# Design review: a nanobody against the flagellar protein FlgN

The target is the flagellar protein FlgN from Desulfobulbus sp.

Target sequence: MTDVRQTMEDSLALYRQLKCAMDMIERKLPLLDVAATVRATGELERLHERILGMDRKLLQEIRPENVHALEGQMEIRRSLLTEILEQNRTLLPKLKSRLAGYRNELLKIRSGITSMRGYQHKMNPRGGRINTVN

Starting nanobody, numbered straight along the chain: QVQLVESGGGLVQAGGSLRLSCAASGLTFPIIFVGWFRQAPGKEREFVAAIYSDGDTKYADSVKGRFTISRDNSKNTQYLQMNSLKPEDTAVYYCAAFVRLPRGFGGLLAYWGQGTQVTVSS

Predicted starting complex, target first:
Amino acid sequence: MTDVRQTMEDSLALYRQLKCAMDMIERKLPLLDVAATVRATGELERLHERILGMDRKLLQEIRPENVHALEGQMEIRRSLLTEILEQNRTLLPKLKSRLAGYRNELLKIRSGITSMRGYQHKMNPRGGRINTVN
Amino acid sequence: QVQLVESGGGLVQAGGSLRLSCAASGLTFPIIFVGWFRQAPGKEREFVAAIYSDGDTKYADSVKGRFTISRDNSKNTQYLQMNSLKPEDTAVYYCAAFVRLPRGFGGLLAYWGQGTQVTVSS
Repeated sequence: MTDVRQTMEDSLALYRQLKCAMDMIERKLPLLDVAATVRATGELERLHERILGMDRKLLQEIRPENVHALEGQMEIRRSLLTEILEQNRTLLPKLKSRLAGYRNELLKIRSGITSMRGYQHKMNPRGGRINTVN
Repeated sequence: QVQLVESGGGLVQAGGSLRLSCAASGLTFPIIFVGWFRQAPGKEREFVAAIYSDGDTKYADSVKGRFTISRDNSKNTQYLQMNSLKPEDTAVYYCAAFVRLPRGFGGLLAYWGQGTQVTVSS
């Protein structure tokens, strides 16, 4: 009926895309201007939304009778998730800090002269959405 | 660190009974289902029994009426009562837990135990 193996492969592909995107953003982080940082954050958010949708579909398709056929894929997925969550612990605050700096500069410009803060998740669960500039 | 530890395996005569236990430690996420799988020498691992977090159960046809799965949520332990054992039930029995990660990722993780040997002599 539904092809749970294909759904698992599709989920793995999204996790791999997220890992690849995070690696790329981390490497280029010192060179990102504000517009590039906003685009990078948006890319990570879009991939995360797709991952949530795919994982919900996977939850609906997995049954005890079919899970043993997915053992290898589930182990790969767990390994990727562990890497993503650890990388996210350092990368996400860096992105938020750069975006906060940009927002402060804009507020100074708009106010004319002058004059003039997000949450550490308690579960710090590895991935909540990156807050965007307001 | 999540660990699943099986116990209760051993040698038993055909017609006998065994009760397997699987104790989980380190689980911090909600269980979707837990279950038992088995693998006889030279054969693929096959599904035996599972229990969902809501108490619903599933069994392989080959064990229906002979095996009963149950769970003690307060101890994070699941049990497989195996009655009327037959030589073809001889296998390594693995417990597994399938969990849902909370917020951030709608993640699906599976954990497996190392297995416990069940041998049924005729």

Nothing here was tested at the bench: the structures and every effect on binding are a model's predictions.

## F33V/R100L

Binding of FlgN by this nanobody after F33V/R100L is predicted to deteriorate sharply. F33, in CDR1, rests against the target's I62 and P64 in the starting design, while R100, in CDR3, only grazes the target's L59. With both substitutions in place, the model no longer settles on a placement for the binder, so there are no new contacts to read. Valine is smaller than phenylalanine and has no ring, which probably leaves the I62/P64 surface poorly covered. The share owed to R100L can't be separated. The starting design remains the baseline.

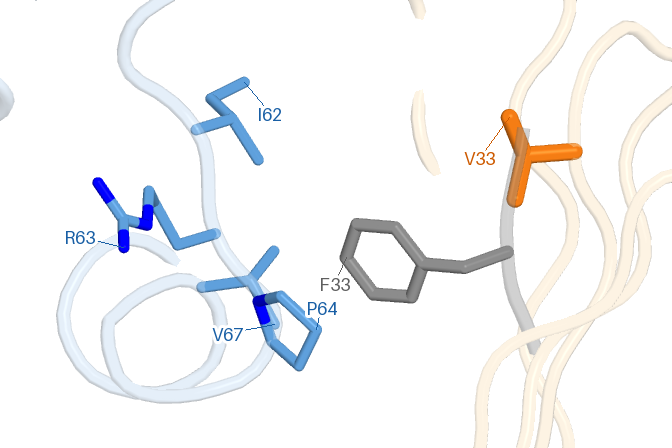
Close-up of F33V, with the old side chain in gray, the new one in orange and the target's I62, R63, P64 and V67 in blue. The close-ups each come from a single predicted structure, whose polar contacts are dashed; the text goes by what most predictions agree on, which may be fewer bonds.

## G106K/Y111Q

With G106K/Y111Q, the overall complex is predicted to be more loosely bound. Both positions are in CDR3. In the baseline, G106 sits near the target's D55 without a firm contact, and Y111 has no lasting contact with the target at all. The modelled pose becomes uncertain once both change. A lysine near an aspartate might look attractive on charge alone, yet no such pairing can be read from the prediction. The contacts don't explain the loss, nor show which substitution matters more. The baseline is unchanged.

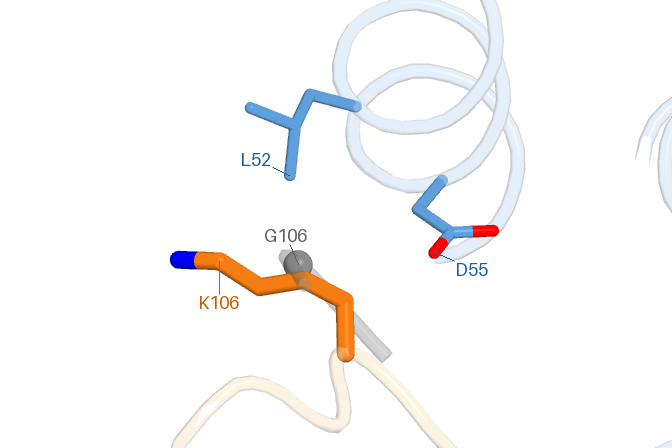
Close-up of G106K, with the target's L52 and D55.

## F29Q/F33L/L108T

In the presence of F29Q/F33L/L108T, binding to the target appears greatly diminished in the prediction. F29, in CDR1, has no steady target contact. F33 covers the target's I62 and P64. L108, in CDR3, lies against the target's L59, I62 and M74, and its backbone hydrogen-bonds to R77. None of these contacts can be traced afterwards, because the model finds no dependable pose. F33L again replaces an aromatic ring with a smaller side chain, a plausible contributor, but three substitutions arrive together and none can be singled out. The baseline stays as it was.

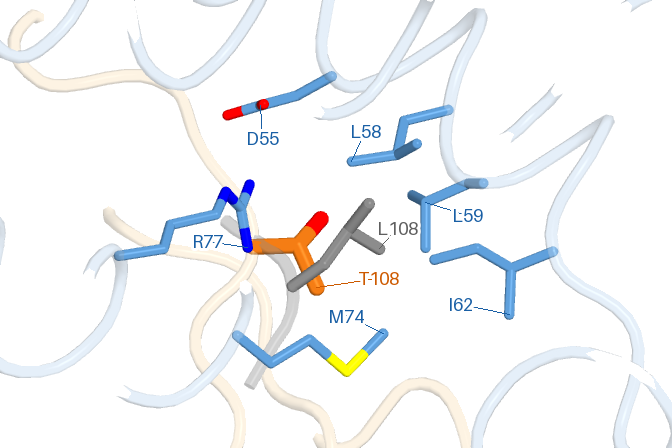
Close-up of L108T, with the target's D55, L58, L59, I62, M74 and R77.

## L108N

Binding of FlgN by this nanobody after L108N is predicted to improve. This is a single substitution, so the change belongs to it. N108 keeps its contact with the target's L59 and its backbone hydrogen bond to R77, but gives up I62 and M74. Neighbors make new contacts: R45 in the framework with the target's H68, F98 with L59, and L109 with R77. Asparagine is more polar than leucine and covers less greasy surface, so the benefit more likely comes from these neighbors than from N108's own packing. L108N is carried forward and becomes part of the baseline.

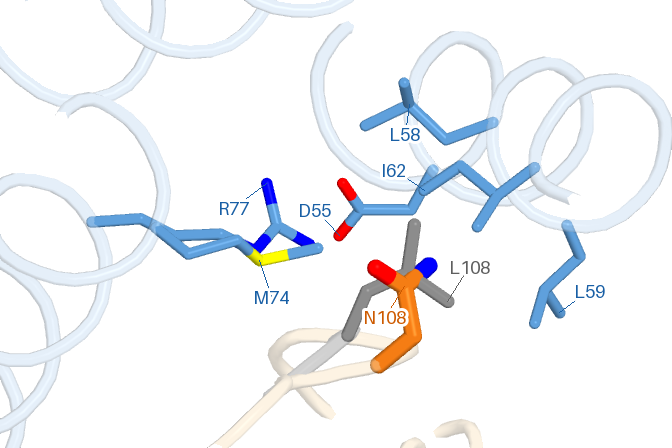
Close-up of L108N, with the target's D55, L58, L59, I62, M74 and R77.

## P102R/N108L

With P102R/N108L, the overall complex is predicted to be about as tightly bound as before. Position 102, in CDR3, has no steady target contact as either proline or arginine. L108 returns to the starting residue and now lies against the target's D55, L58 and L59, with the backbone hydrogen bond to R77 intact. I32 in CDR1 gains contact with L59, while F98 loses L59 and L109 loses R77. Leucine's wider greasy contact may be offset by those losses nearby. Neither substitution is carried forward, so the baseline keeps P102 and N108.

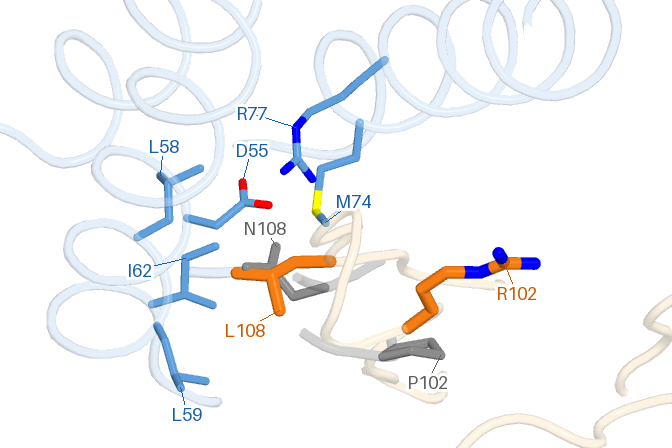
Close-up of P102R and N108L, with the target's D55, L58, L59, I62, M74 and R77.

## G104R

In the presence of G104R, binding to the target appears diminished in the prediction. G104, in CDR3, makes a backbone hydrogen bond to the target's H48 in the baseline. R104 loses it and comes only loosely near L85. The disturbance spreads: F105 loses contact with the target's L18 and I84, and L109 loses R77. Arginine is far bulkier than glycine, and its arrival may shift the loop enough to cost these neighboring contacts. As a lone substitution it accounts for the whole change. The baseline keeps G104.

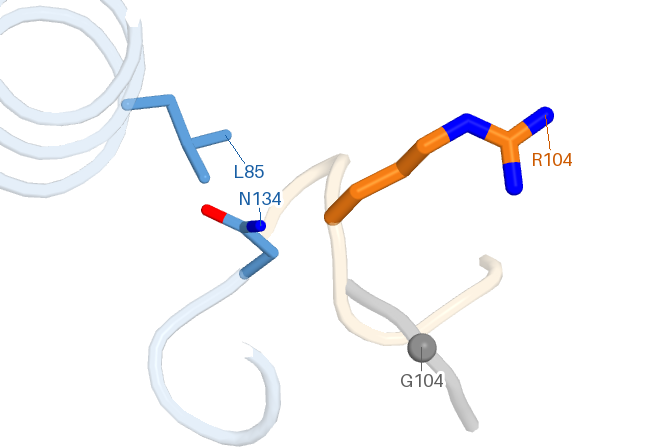
Close-up of G104R, with the old binder laid onto the new pose and the target's L85 and N134 drawn.

## R103G/G104R/G106M

Binding of FlgN by this nanobody after R103G/G104R/G106M is predicted to remain comparable. Position 103 has no steady target contact before or after. This time R104 keeps the backbone hydrogen bond to the target's H48 and also lies against that residue. G106 gives up a backbone hydrogen bond to Y15, while M106 packs against L52. Elsewhere, I32 reaches L59 and the N108 side chain hydrogen-bonds to the backbone of D55. The new contacts plausibly balance the lost one, though the three effects can't be separated. The baseline doesn't change.

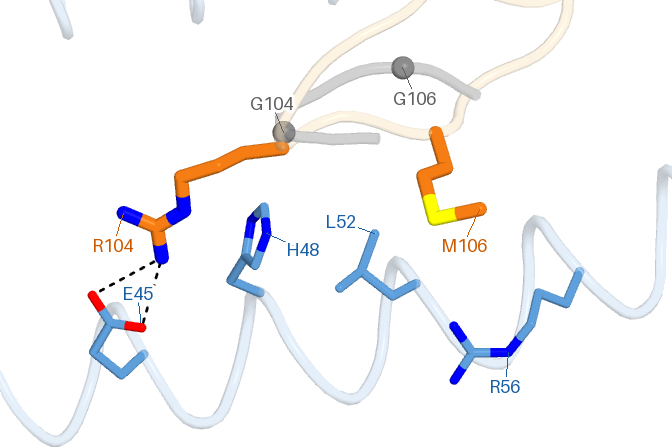
Close-up of G104R and G106M, with the old binder laid onto the new pose and the target's E45, H48, L52 and R56 drawn.

## F33Y/F105I/Y111E

With F33Y/F105I/Y111E, the overall complex is predicted to be much more loosely bound. In the baseline, F33 covers the target's R63, P64 and V67; F105 fills a greasy patch formed by L18, H48, L81, I84 and L85; and Y111 lies against R78. The model has no reliable placement for the changed binder. Isoleucine is smaller than phenylalanine and lacks its ring, so it probably fills that patch less well. Glutamate's charge is opposite to that of R78, but this brings no visible rescue. The three contributions remain tangled, and the baseline stands.

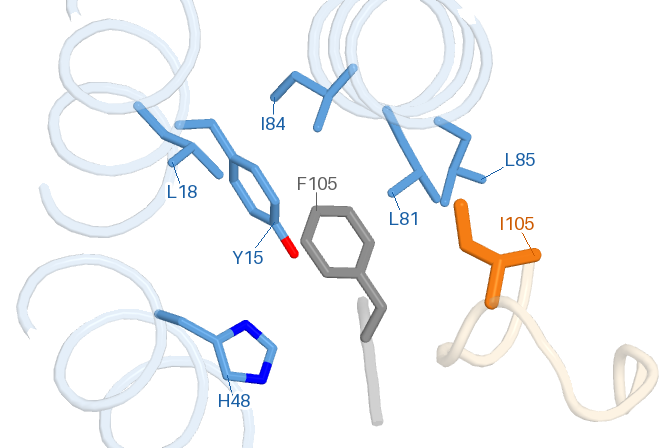
Close-up of F105I, with the variant laid onto the earlier design's pose and the target's Y15, L18, H48, L81, I84 and L85 drawn.

## F33W/F98L

In the presence of F33W/F98L, binding to the target appears diminished in the prediction. Here the pose survives and the losses can be read. W33 still lies against the target's P64 and V67 but no longer R63. F98, in CDR3, touches L59, I62 and M74, whereas L98 keeps only I62. F105 also loses L18. Leucine is smaller than phenylalanine, which may be why it reaches fewer target residues. How much W33 adds to the damage is unclear. Neither substitution enters the baseline.

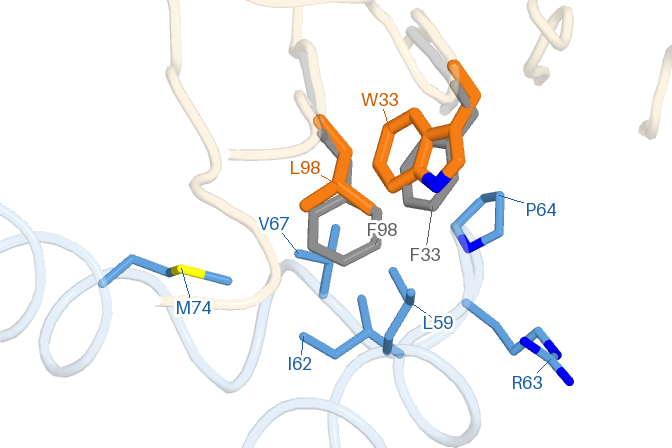
Close-up of F33W and F98L, with the target's L59, I62, R63, P64, V67 and M74.

## F33V/L101W/N108W

Binding of FlgN by this nanobody after F33V/L101W/N108W is predicted to deteriorate sharply. F33 holds its place over the target's R63, P64 and V67 in the baseline, L101 in CDR3 comes close to L81 without gripping it, and N108 contacts L59 while its backbone hydrogen-bonds to R77. With all three changed, the binder's position is no longer predicted with confidence. Two tryptophans add much bulk to CDR3, which may be hard to accommodate, while F33V removes bulk from CDR1. The design doesn't show which matters most. The baseline is kept.

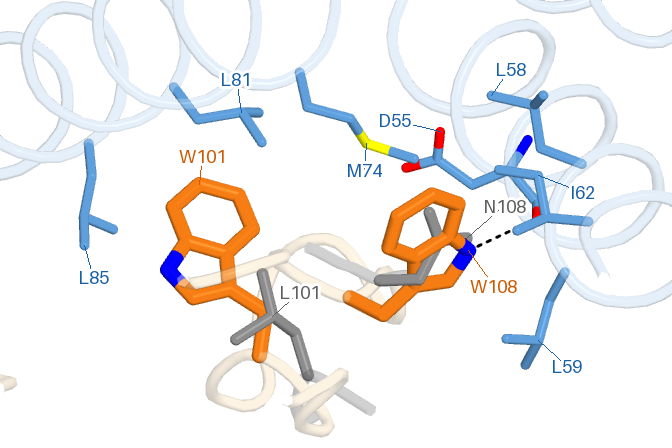
Close-up of L101W and N108W, with the target's D55, L58, L59, I62, M74, L81 and L85.

## P102R/G104R

With P102R/G104R, the overall complex is predicted to be more tightly bound. R102 has no steady target contact, just like the proline before it. R104 loses the backbone hydrogen bond to the target's H48 and only skims L52. F105 gives up L18, while the N108 side chain gains a hydrogen bond to the backbone of D55. G104R alone was predicted to weaken this same baseline, so the gain depends on the pair. The contacts don't explain why the pair succeeds. Both arginines are carried forward, and the baseline now has R102, R104 and N108.

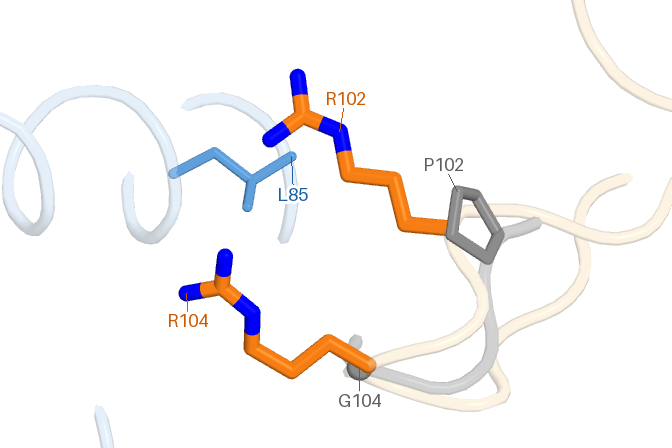
Close-up of P102R and G104R, with the target's L85.

## F33V/A50I/Y111M

In the presence of F33V/A50I/Y111M, binding to the target appears greatly diminished in the prediction. F33 spans the target's I62, R63, P64 and V67 in the baseline, A50 in CDR2 sits against P64, and Y111 lies on R78. Afterwards the model offers no trustworthy pose. The substitutions shrink one side chain facing P64 and enlarge another, which may upset the fit around that proline. With three changes at once, this can't be pinned on any one of them. The baseline remains in place.

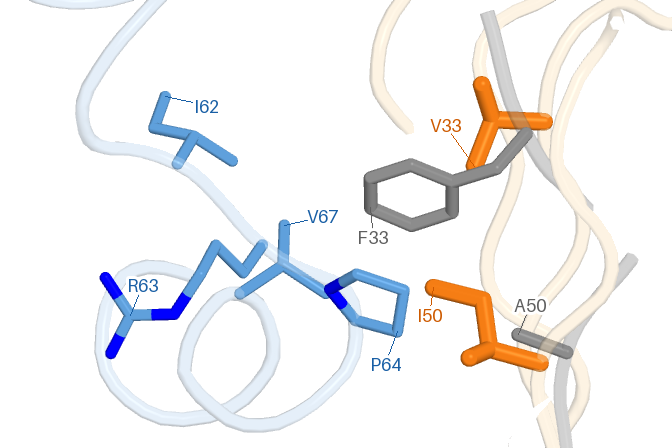
Close-up of F33V and A50I, with the variant laid onto the earlier design's pose and the target's I62, R63, P64 and V67 drawn.

## R104Y/G107S/Y111M

Binding of FlgN by this nanobody after R104Y/G107S/Y111M is predicted to deteriorate sharply. Y104 skims the target's L52 much as R104 did, and S107 stays near D55 and R77, as G107 did. The clearer change is at 111, where methionine loses tyrosine's contact with R78. Nearby, L109 loses R77, the A110 backbone loses its hydrogen bond to R78, and W112 loses M74. K58 in CDR2 also comes close to R63, which carries the same charge. Methionine has no aromatic ring to lie against R78's positive charge, a likely part of the loss but not an isolated one. The baseline is unchanged.

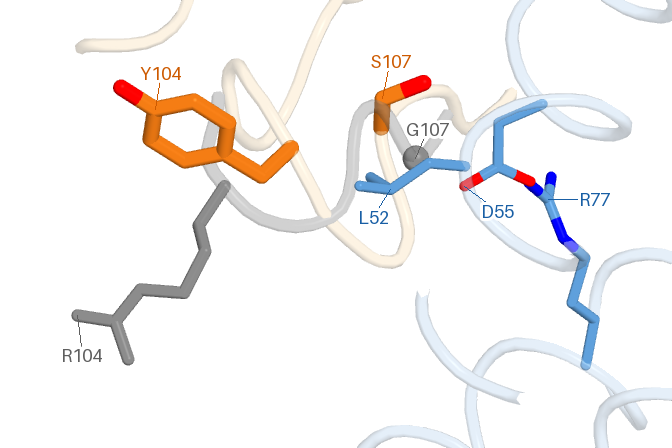
Close-up of R104Y and G107S, with the target's L52, D55 and R77.

## P30I/F105W/N108L

With P30I/F105W/N108L, the overall complex is predicted to be more tightly bound. Position 30, in CDR1, has no steady target contact either way. F105 lies against the target's L85, and W105 extends this to H48, I84 and L85. L108 exchanges the asparagine side chain's hydrogen bonds for packing on D55, L58 and L59, and keeps the backbone hydrogen bond to R77. L109 gains L81, while F98 loses L59. Tryptophan's larger aromatic surface plausibly helps cover the greasy patch, though its share isn't isolated. All three substitutions are carried forward, which returns position 108 to its starting leucine.

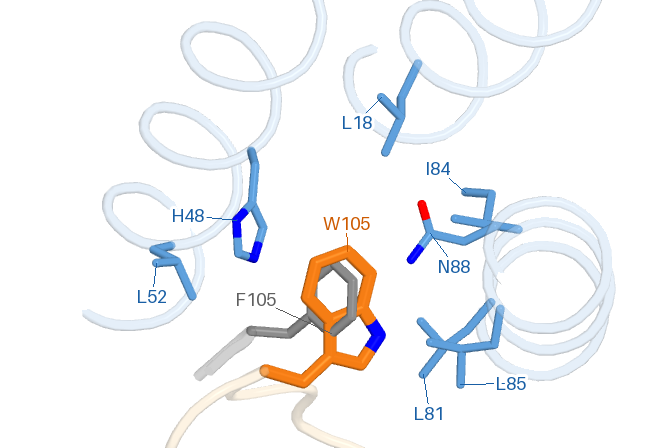
Close-up of F105W, with the target's L18, H48, L52, L81, I84, L85 and N88.

## I32K/G107A/L109T

In the presence of I32K/G107A/L109T, binding to the target appears greatly diminished in the prediction. Some contacts improve on paper: K32 still touches the target's L59 and its side chain hydrogen-bonds to the backbone of L59 and I62, A107 packs on L81, and R102 reaches L85. Against that, L109 had covered R77, R78 and L81, and T109 keeps only a hydrogen bond to R78. A110 loses M74, and W112 loses V67 and M74. Threonine is smaller and more polar than leucine, so it probably covers this surface less well. The other two substitutions may also contribute. The baseline holds.

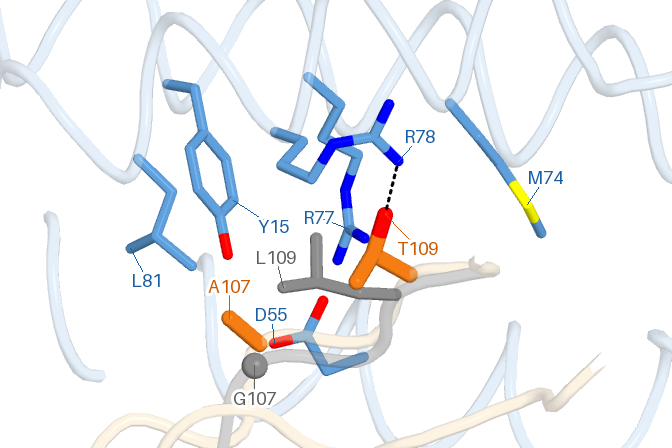
Close-up of G107A and L109T, with the target's Y15, D55, M74, R77, R78 and L81.

## The final design

The best design is the one reached with P30I/F105W/N108L. It differs from the starting nanobody by P30I, P102R, G104R and F105W, and is predicted to bind far better than the start, with a confidently modelled interface.

Final nanobody: QVQLVESGGGLVQAGGSLRLSCAASGLTFIIIFVGWFRQAPGKEREFVAAIYSDGDTKYADSVKGRFTISRDNSKNTQYLQMNSLKPEDTAVYYCAAFVRLRRRWGGLLAYWGQGTQVTVSS

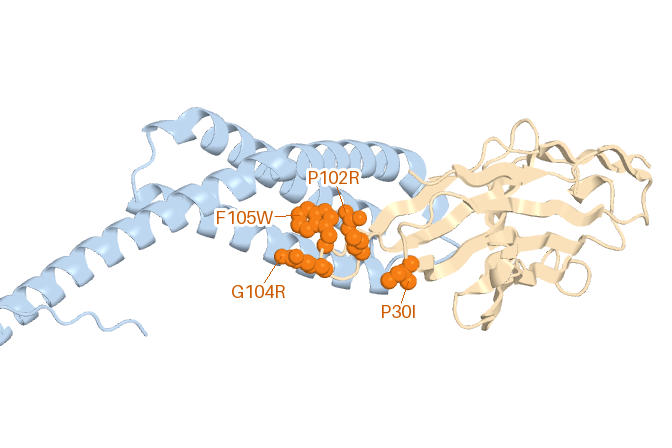
The whole final complex, with the target in pale blue, the binder in pale orange and the side chains that differ from the start as orange spheres.

## What this target wants from a binder

The predictions favor a broad, mostly greasy interface with a strong aromatic share. The binder's F33 is central, covering the target's I62, R63, P64 and V67. Valine, leucine, tyrosine and tryptophan there all appeared in designs predicted to be weaker, though always alongside other substitutions. Keeping phenylalanine is the safest reading.

Position 105 favors a large aromatic side chain against the target's H48, I84 and L85. Tryptophan came with a gain and isoleucine with a large loss, both in company. F98 and L109 also look worth keeping, since their smaller or more polar replacements covered less of the target in weaker designs. Y111 suits R78, and glutamine, glutamate and methionine there all accompanied losses.

Position 108 depends on context. Asparagine helped by itself in the starting design, yet leucine served equally well or better in later combinations. Either way, the backbone hydrogen bond to the target's R77 persisted. Arginine at 104 is also conditional: harmful alone, but part of a gain when paired with P102R.

Charge matters at the edge. In the final model, R45 forms a salt bridge with the target's E71, and K58 forms one with E65 despite sitting close to R63. These two positions were never varied, nor were F37, F47, Y52 and W112, which also contact the target, so their importance is inferred from contacts alone.

The predictions advise against trimming F33, adding bulk at A50 or L101, and trading L109's greasy contact for a polar one, although each of these was seen only in combination. They also show that a new hydrogen bond doesn't guarantee a better binder if the surrounding packing is lost.